Fitting a minibinder to bat interleukin-3

This site on interleukin-3 from Microchiroptera poses a problem of mixed chemistry. Greasy leucines and isoleucines lie among small polar threonines and charged side chains, so a binder must cover nonpolar surface while finding partners for the polar groups it takes away from water. The binder here has 63 residues and meets the site mainly through two helices. All structures and binding outcomes below are computed predictions, not measurements.

Target sequence: MSSLSILALLLLLLAHRTPPAQGHPLLTTYITLIKEMGSLLSQPPALPKGDLGINHKLTLQDRTLLRPNLEKFLDAAKNFENKTQQIRKILPEFRKVVPTAPSTNCSISFEENDWDDFRRKLKEYLDSLRRFVNDKIFRQTTRSSSGP

Starting binder: MTIKQLIELIQSLIKDYEFYAKLYEKFKENNPEGAEFSKKALQELKSNIITYLIRLYKKMENQ

Modelled complex:
């Protein structure tokens, strides 16, 4: 049985040496938050096998719909309060990085009271968010591979 | 999250940390903007890793 006291001491030493975060999360913190939400959505019970229809995939991958879709997920998450406690804390932070967009009729929709439908769609949306944040990170680092 | 999922998340963040550590070394002498971004990324990743390590410790303590 591992030395939990040693782990606690290491955590305290690491916390002591870490400066407090400044007000706004950096772009790499948004990647961390996407990874946490992906883990939360993959908790048991496992998603049944299935795939999104092409129209849902295209909607969730459309960068012009990133903000309308974000707002739809935040609203829909309220229907699953016990299952989305942490997601409802994390997901709103993305309003700070996803630009506002004009009103649209074409955002994602959900099957009523279907947790697996919500999970499947949110996982696809998180891939789109990750690509968006990674693109912003790439632009802030020069073509980092100026050599090989 | 399960203990396994939490460990996997922490491992993924450590890989990100290693990536930005290499990127900082690449840029520190010849790309001040890239170096500054990489340095800030390392600080944030360290803070994030510590956060999840604390959650892992608390979850193991409750078993």
């Amino acid at each position: 049985m591992s030395s939990l006291s040693i782990l606690a001491l290491l955590l305290l030493l690491l916390a002591h040496r870490t400066p407090p975060a400044q007000g706004h999360p950096l772009l790499t913190t948004y990647i961390t938050l996407i990874k946490e939400m992906g883990s939360l959505l993959s908790q048991p019970p496992a998603l049944p096998k299935g795939d999104l229809g092409i129209n849902h995939k295209l909607t969730l991958q459309d960068r012009t719909l990133l903000r309308p879709n974000l707002e739809k997920f935040l609203d829909a998450a309220k229907n699953f309060e016990n299952k989305t406690q942490q997601i409802r804390k994390i997901l709103p932070e993305f309003r700070k990085v996803v630009p506002t967009a004009p009103s649209t009729n074409c955002s994602i929709s959900f099957e009523e009271n279907d947790w697996d439908d919500f999970r499947r769609k949110l996982k696809e949306y998180l891939d789109s968010l990750r690509r968006f944040v990674n693109d912003k990170i790439f632009r802030q680092t020069t073509r980092s591979s100026s050599g090989p | 999250m399960t203990i396994k999922q939490l460990i996997e998340l922490i491992q993924s963040l450590i890989k990100d940390y290693e990536f930005y550590a290499k990127l900082y070394e690449k840029f520190k002498e010849n790309n001040p903007e890239g170096a500054e971004f990489s340095k800030k990324a390392l600080q944030e990743l360290k803070s994030n890793i510590i956060t999840y390590l604390i959650r892992l410790y608390k979850k193991m303590e409750n078993q």

Each variant is compared with the working design, the best so far, which at first is the starting binder.

What happens with aspartate in place of the binder's Glu44? This glutamate, in the second helix, rests against target Leu26 and hydrogen-bonds to Thr29.

Result: The mutation is computed to be favorable and enters the working design. Asp44 keeps those contacts, lies against Thr29, and adds hydrogen bonds to Thr28 and the Thr29 backbone. The shorter side chain probably holds the same charge at a better distance from these donors.

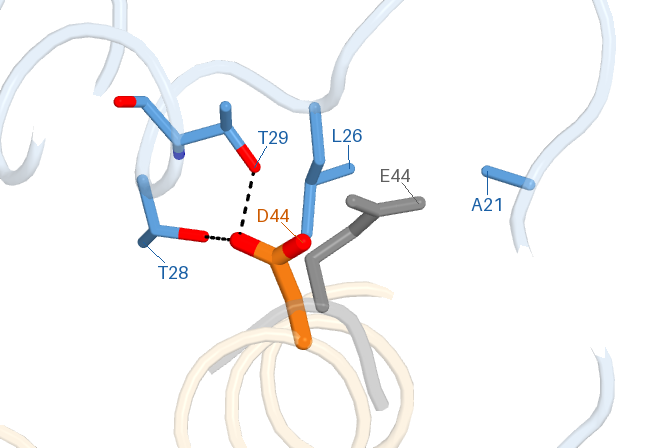
Aspartate in place of Glu44 near target Leu26, Thr28 and Thr29, with the old side chain gray, the new one orange and target residues blue. In every panel, a dashed line is a polar contact in that particular model; the text follows the consensus of the predictions, so the two can differ.

How does glycine fare in place of Asp16, a first-helix residue that forms a salt bridge with target Lys35?

Result: This is computed to be strongly unfavorable, and no reliable bound arrangement emerges. Glycine cannot pair with the lysine, and its flexibility may also loosen the helix.

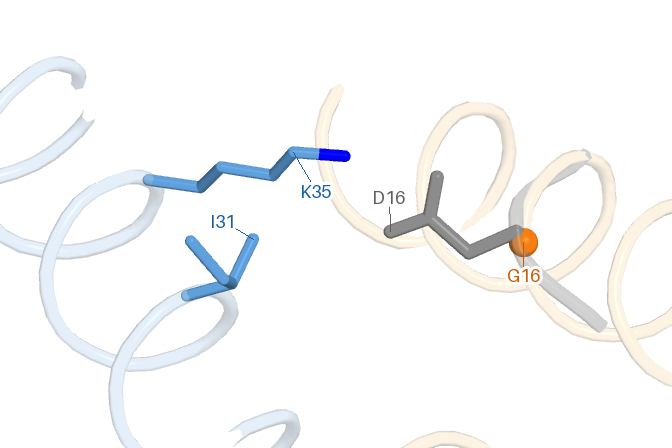
Glycine in place of Asp16, overlaid on the earlier design's pose, with target Ile31 and Lys35.

What about tryptophan in place of Ala41, whose methyl group sits against target Thr28 from the second helix?

Result: The exchange is computed to be highly unfavorable, leaving the binder without a dependable placement. The helix probably lies too close to the target here to admit an indole ring.

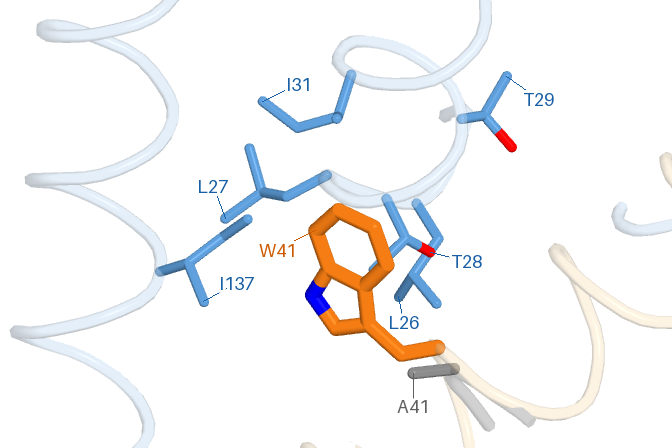
Tryptophan in place of Ala41, overlaid on the earlier design's pose, with target Leu27, Thr28 and Ile137.

What does glycine do in place of Asn31? This asparagine, in the loop between the binder's helices, only grazes target Thr141.

Result: The variant is computed to be very unfavorable, and its position on the target becomes uncertain. So faint a contact hardly explains that. Asparagine may help shape the turn into the second helix.

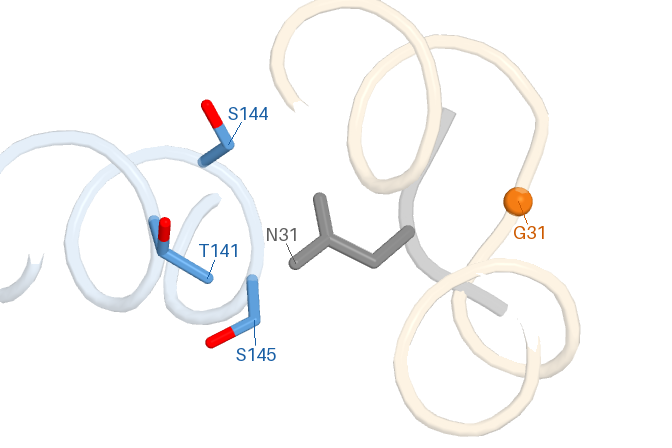
Glycine in place of Asn31, near target Thr141 and Ser144.

And leucine in place of Lys46, a second-helix residue with no consistent target contact?

Result: A strongly unfavorable effect is computed. Leu46 finds no lasting partner either. Elsewhere, binder Tyr20 and Tyr57 gain contact with target Ile137 and Leu4, respectively, while Asp44 stops resting against Thr29. The binder may have shifted, but the contacts give no clear cause for so large a loss.

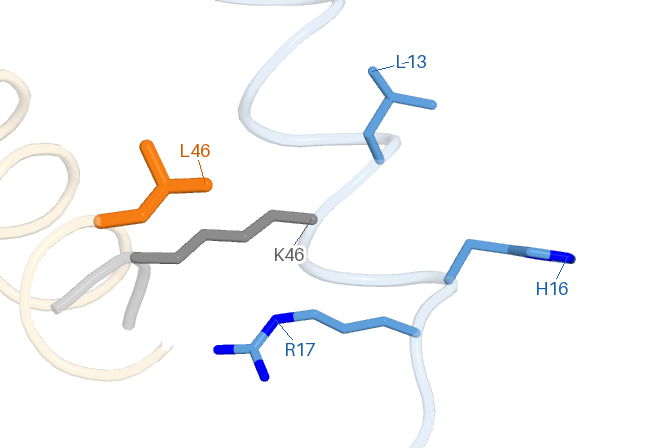
Leucine in place of Lys46, with target Leu13, His16 and Arg17.

What follows from serine in place of Gln5? From the first helix, the glutamine hydrogen-bonds to the backbone of target Ser39 and Ser42.

Result: The mutation is computed to be about neutral and is not kept. Ser5 only brushes Ser39 and Gln43, which suggests that the glutamine's hydrogen bonds add little overall, perhaps because water can replace them.

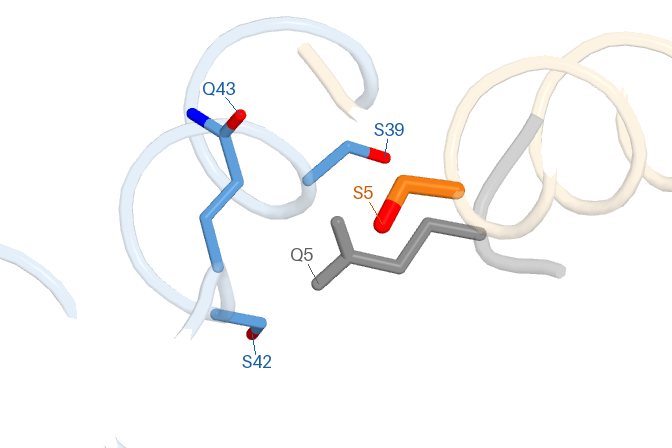
Serine in place of Gln5, beside target Ser39, Ser42 and Gln43.

How about asparagine in place of Gln5, offering the same stretch of target backbone a shorter amide?

Result: Essentially no change is computed, so glutamine stays. Asn5 hydrogen-bonds with target Ser39, and binder Met1 and Thr2 form backbone hydrogen bonds with Gln43. This end of the binder seems to have several comparable ways to settle.

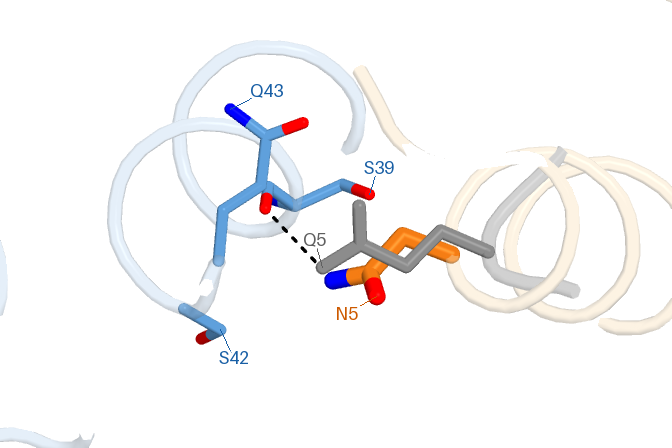
Asparagine in place of Gln5, beside target Ser39, Ser42 and Gln43.

What comes of asparagine in place of Gly34 together with phenylalanine in place of Lys40? Both lie in the second helix, where the glycine has no regular target contact and the lysine skims Leu26.

Result: The pair is computed to be very unfavorable. Asn34 meets target Thr141 and Ser144 and hydrogen-bonds to the Thr141 backbone, while Phe40 still only skims Leu26. The added contacts do not explain the loss, and neither mutation can be singled out.

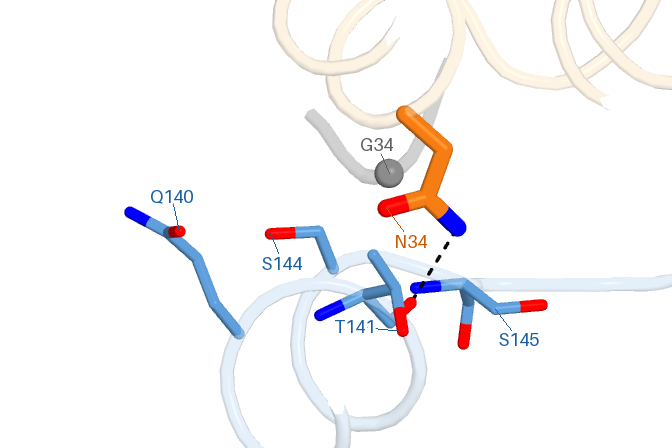
Asparagine in place of Gly34, near target Gln140, Thr141 and Ser144.

What is the effect of histidine in place of Met1, which lies against target Ser39 and Leu40 at the binder's tip?

Result: It is computed to be strongly unfavorable. His1 keeps both contacts, reaches Glu36 and hydrogen-bonds to Ser39, so lost contact is not the explanation. A flexible, nonpolar chain may suit the surface by Leu40 better than a rigid polar ring.

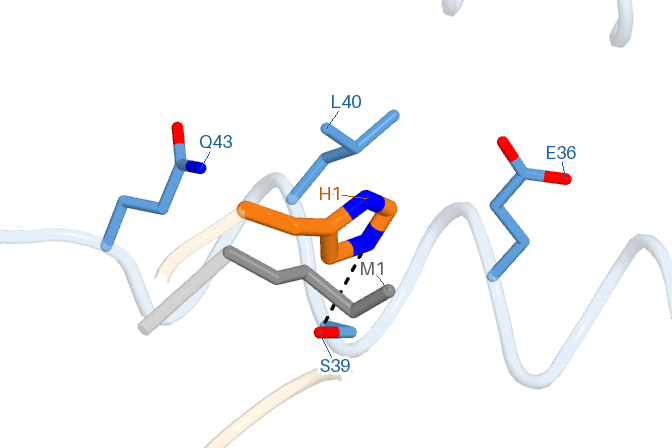
Histidine in place of Met1, with target Glu36, Ser39 and Leu40.

What if the binder has threonine in place of Asn30 and methionine in place of Lys40? The loop asparagine makes no sustained target contact, and the lysine is at the fringe of target Leu26.

Result: Together they are computed to be favorable, and both join the working design. Met40 settles against Leu26, while Thr30 stays clear of the target. An uncharged, flexible chain is a plausible partner for leucine, but threonine could be helping the loop, so the credit cannot be divided.

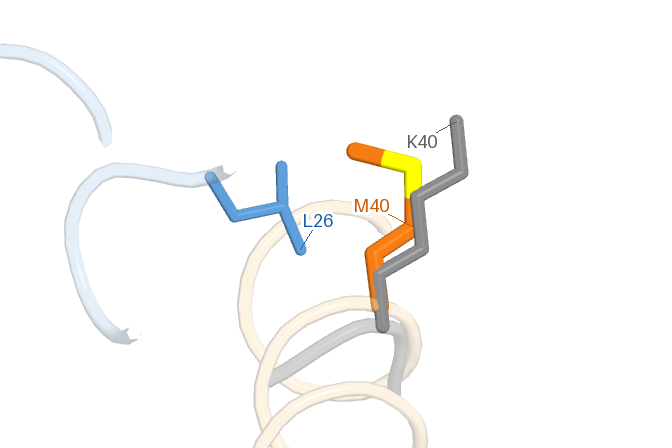
Methionine in place of Lys40, next to target Leu26.

How does glutamine fare in place of Glu61, near the end of the second helix and without a persistent target contact?

Result: The computed effect is roughly neutral, and the mutation is left out. Gln61 lightly touches target Leu4, and binder Leu23 gains contact with Thr141. Charge probably matters little at this peripheral position.

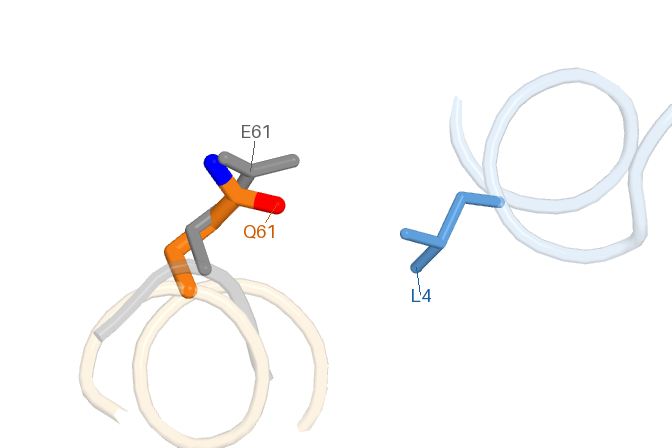
Glutamine in place of Glu61, with target Leu4.

What happens with asparagine in place of Asp16, the salt-bridge partner of target Lys35?

Result: This is computed to be highly unfavorable, with no trustworthy bound arrangement. Asparagine has nearly the shape of aspartate but lacks its charge. Taken with the glycine variant, this points to the negative charge as what Lys35 needs.

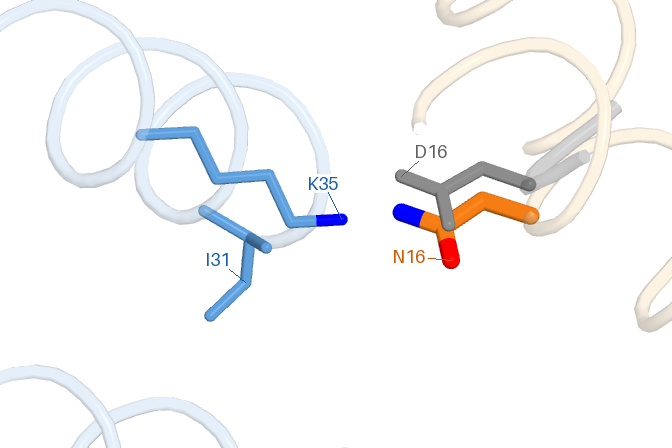
Asparagine in place of Asp16, with target Ile31 and Lys35.

What about glycine in place of Ser12, which hydrogen-bonds to that same target lysine from one helical turn away?

Result: The variant is computed to be strongly unfavorable. Gly12 makes only glancing contact with Lys35. The serine hydroxyl may help position the lysine for Asp16, though glycine could also be destabilizing the helix.

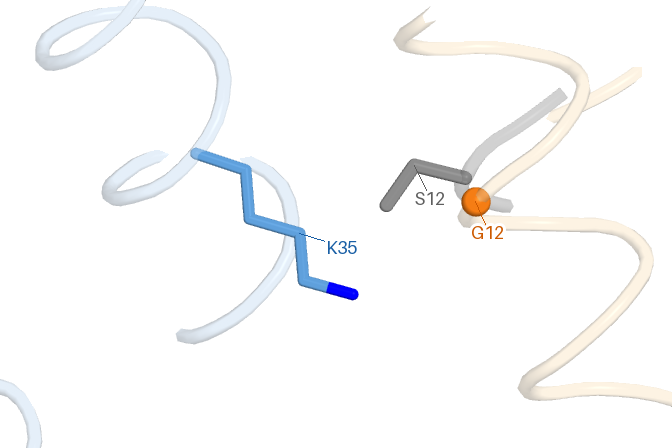
Glycine in place of Ser12, beside target Lys35.

What do tryptophan in place of Met1 and serine in place of Ile50 do together? In the current working design, the methionine contacts target Glu36, Ser39 and Leu40, and the second-helix isoleucine leans on Leu14.

Result: The combination is computed to be very unfavorable, and the binder cannot be placed with confidence. Tryptophan may crowd the tip, serine may leave Leu14 without a nonpolar partner, or both. This variant cannot separate the two.

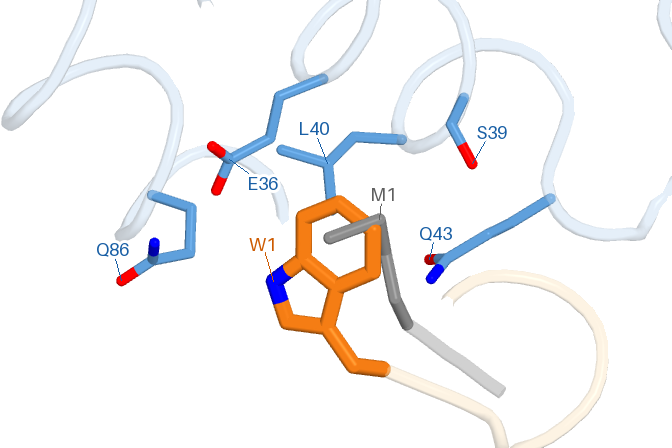
Tryptophan in place of Met1, with target Glu36, Ser39, Leu40 and Gln43.

What follows from isoleucine in place of Asn48, a second-helix residue that sits against target Thr32 and hydrogen-bonds to it?

Result: A strongly unfavorable change is computed, with no well-defined complex. Isoleucine is wholly nonpolar and branches close to the backbone, and either feature could fit poorly against the target's threonines.

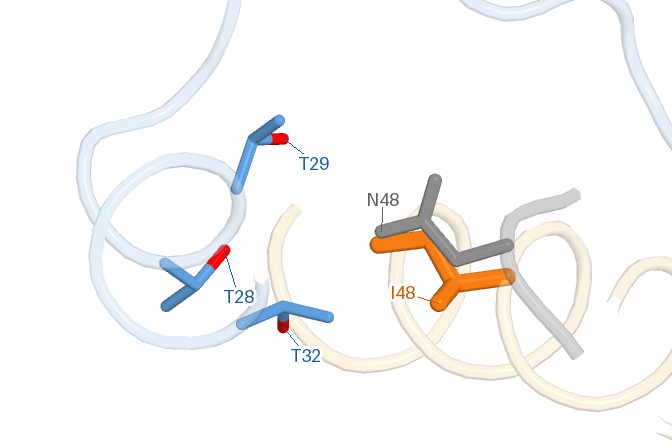
Isoleucine in place of Asn48, near target Thr28, Thr29 and Thr32.

And aspartate in place of Gln5, which in the current working design hydrogen-bonds to the backbone of target Ser39?

Result: The mutation is computed to be unfavorable. Asp5 only brushes Ser39 and Gln43, and binder Met1 loses its contact with Ser39. Serine also gave up the hydrogen bond without a cost, and similarly sized asparagine was tolerated, so the likelier problem is a negative charge near backbone carbonyl oxygens.

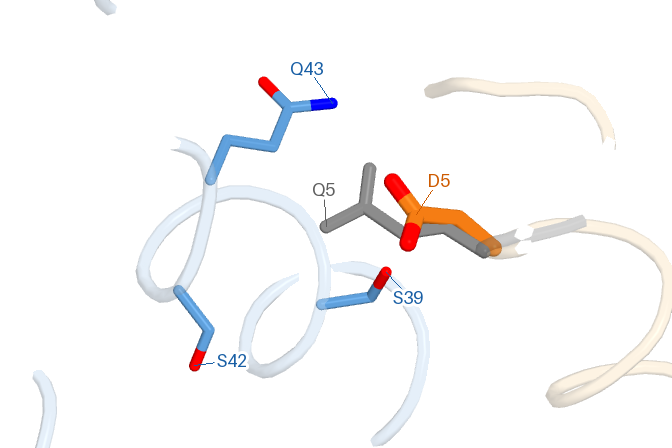
Aspartate in place of Gln5, beside target Ser39, Ser42 and Gln43.

What does alanine do in place of Leu13, which reaches from the first helix to target Thr32?

Result: It is computed to be highly unfavorable, and no convincing placement remains. Trimming leucine to a methyl group probably leaves a gap over Thr32 and may weaken the packing between the binder's helices.

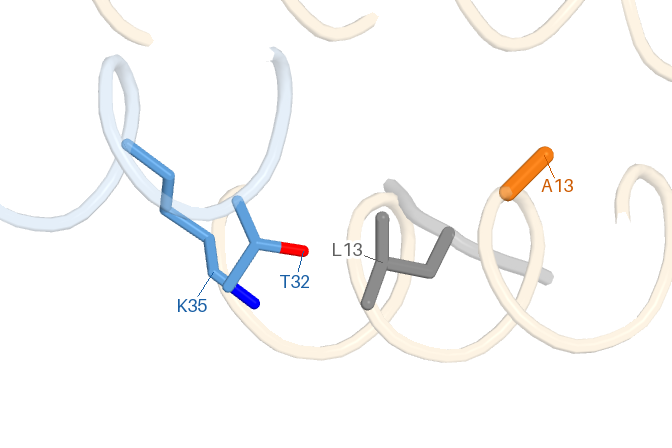
Alanine in place of Leu13, with target Thr32 and Lys35.

How does histidine fare in place of Asn48, the amide that touches and hydrogen-bonds to target Thr32?

Result: This mutation is computed to be favorable and is carried forward. His48 lies across Thr29 and Thr32 without the old hydrogen bond. Binder Phe37, Lys46 and Ile50 also gain contact with target Thr28, Thr18 and Ala15, respectively. The hydrogen bond therefore seems dispensable, and a flat, polar ring probably fits these threonines in a way that branched, nonpolar isoleucine cannot.

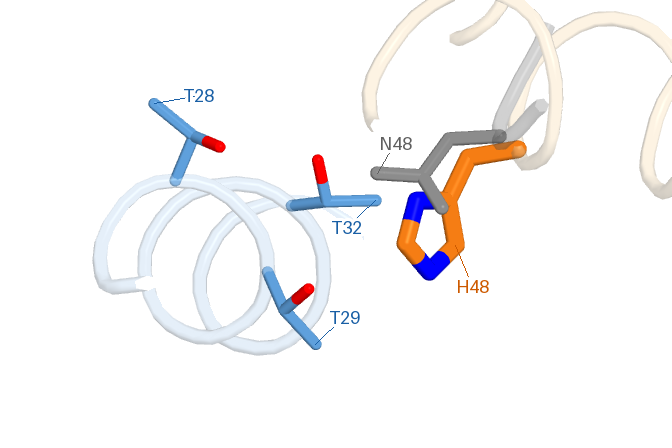
Histidine in place of Asn48, near target Thr28, Thr29 and Thr32.

That variant is the best design overall, carrying Thr30, Met40, Asp44 and His48. It is computed to be far more favorable than the starting binder, and its interface is predicted with confidence.

Final binder: MTIKQLIELIQSLIKDYEFYAKLYEKFKETNPEGAEFSKMALQDLKSHIITYLIRLYKKMENQ

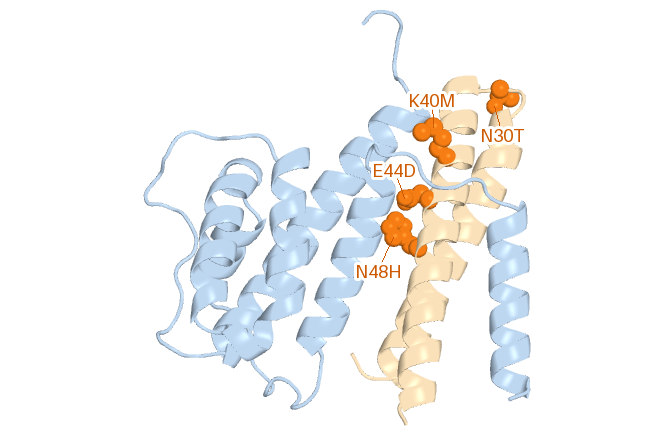
The final complex, with the target pale blue, the binder pale orange and side chains that differ from the start as orange spheres.

What does this target want from a binder? The predictions favor a close fit along target Thr28, Thr29 and Thr32: a small residue at binder position 41, a short hydrogen-bonding carboxylate at 44, a flat polar ring at 48 and a full leucine at 13. For target Lys35, they favor a negative charge at 16 supported by serine at 12. Methionine is the preferred residue tried at position 1, and methionine at 40 covers target Leu26, though its benefit appears only together with Thr30.

The modelled interface also has binder Phe37 against target Leu27 and Ile137, Tyr52 and Arg55 paired with Glu36, and Ile50, Leu53, Ile54 and Tyr57 along the target's leucine-rich first helix. None of these is varied alone, so their individual worth is unknown.

Position 5 accepts the neutral polar residues tried, and 61 tolerates glutamine. The predictions argue against glycine at 12, 16 or 31, loss of charge at 16, alanine at 13, tryptophan at 41, isoleucine at 48, leucine at 46, histidine at 1 and aspartate at 5. Throughout, they appear to reward matching shape and charge more than simply adding contacts.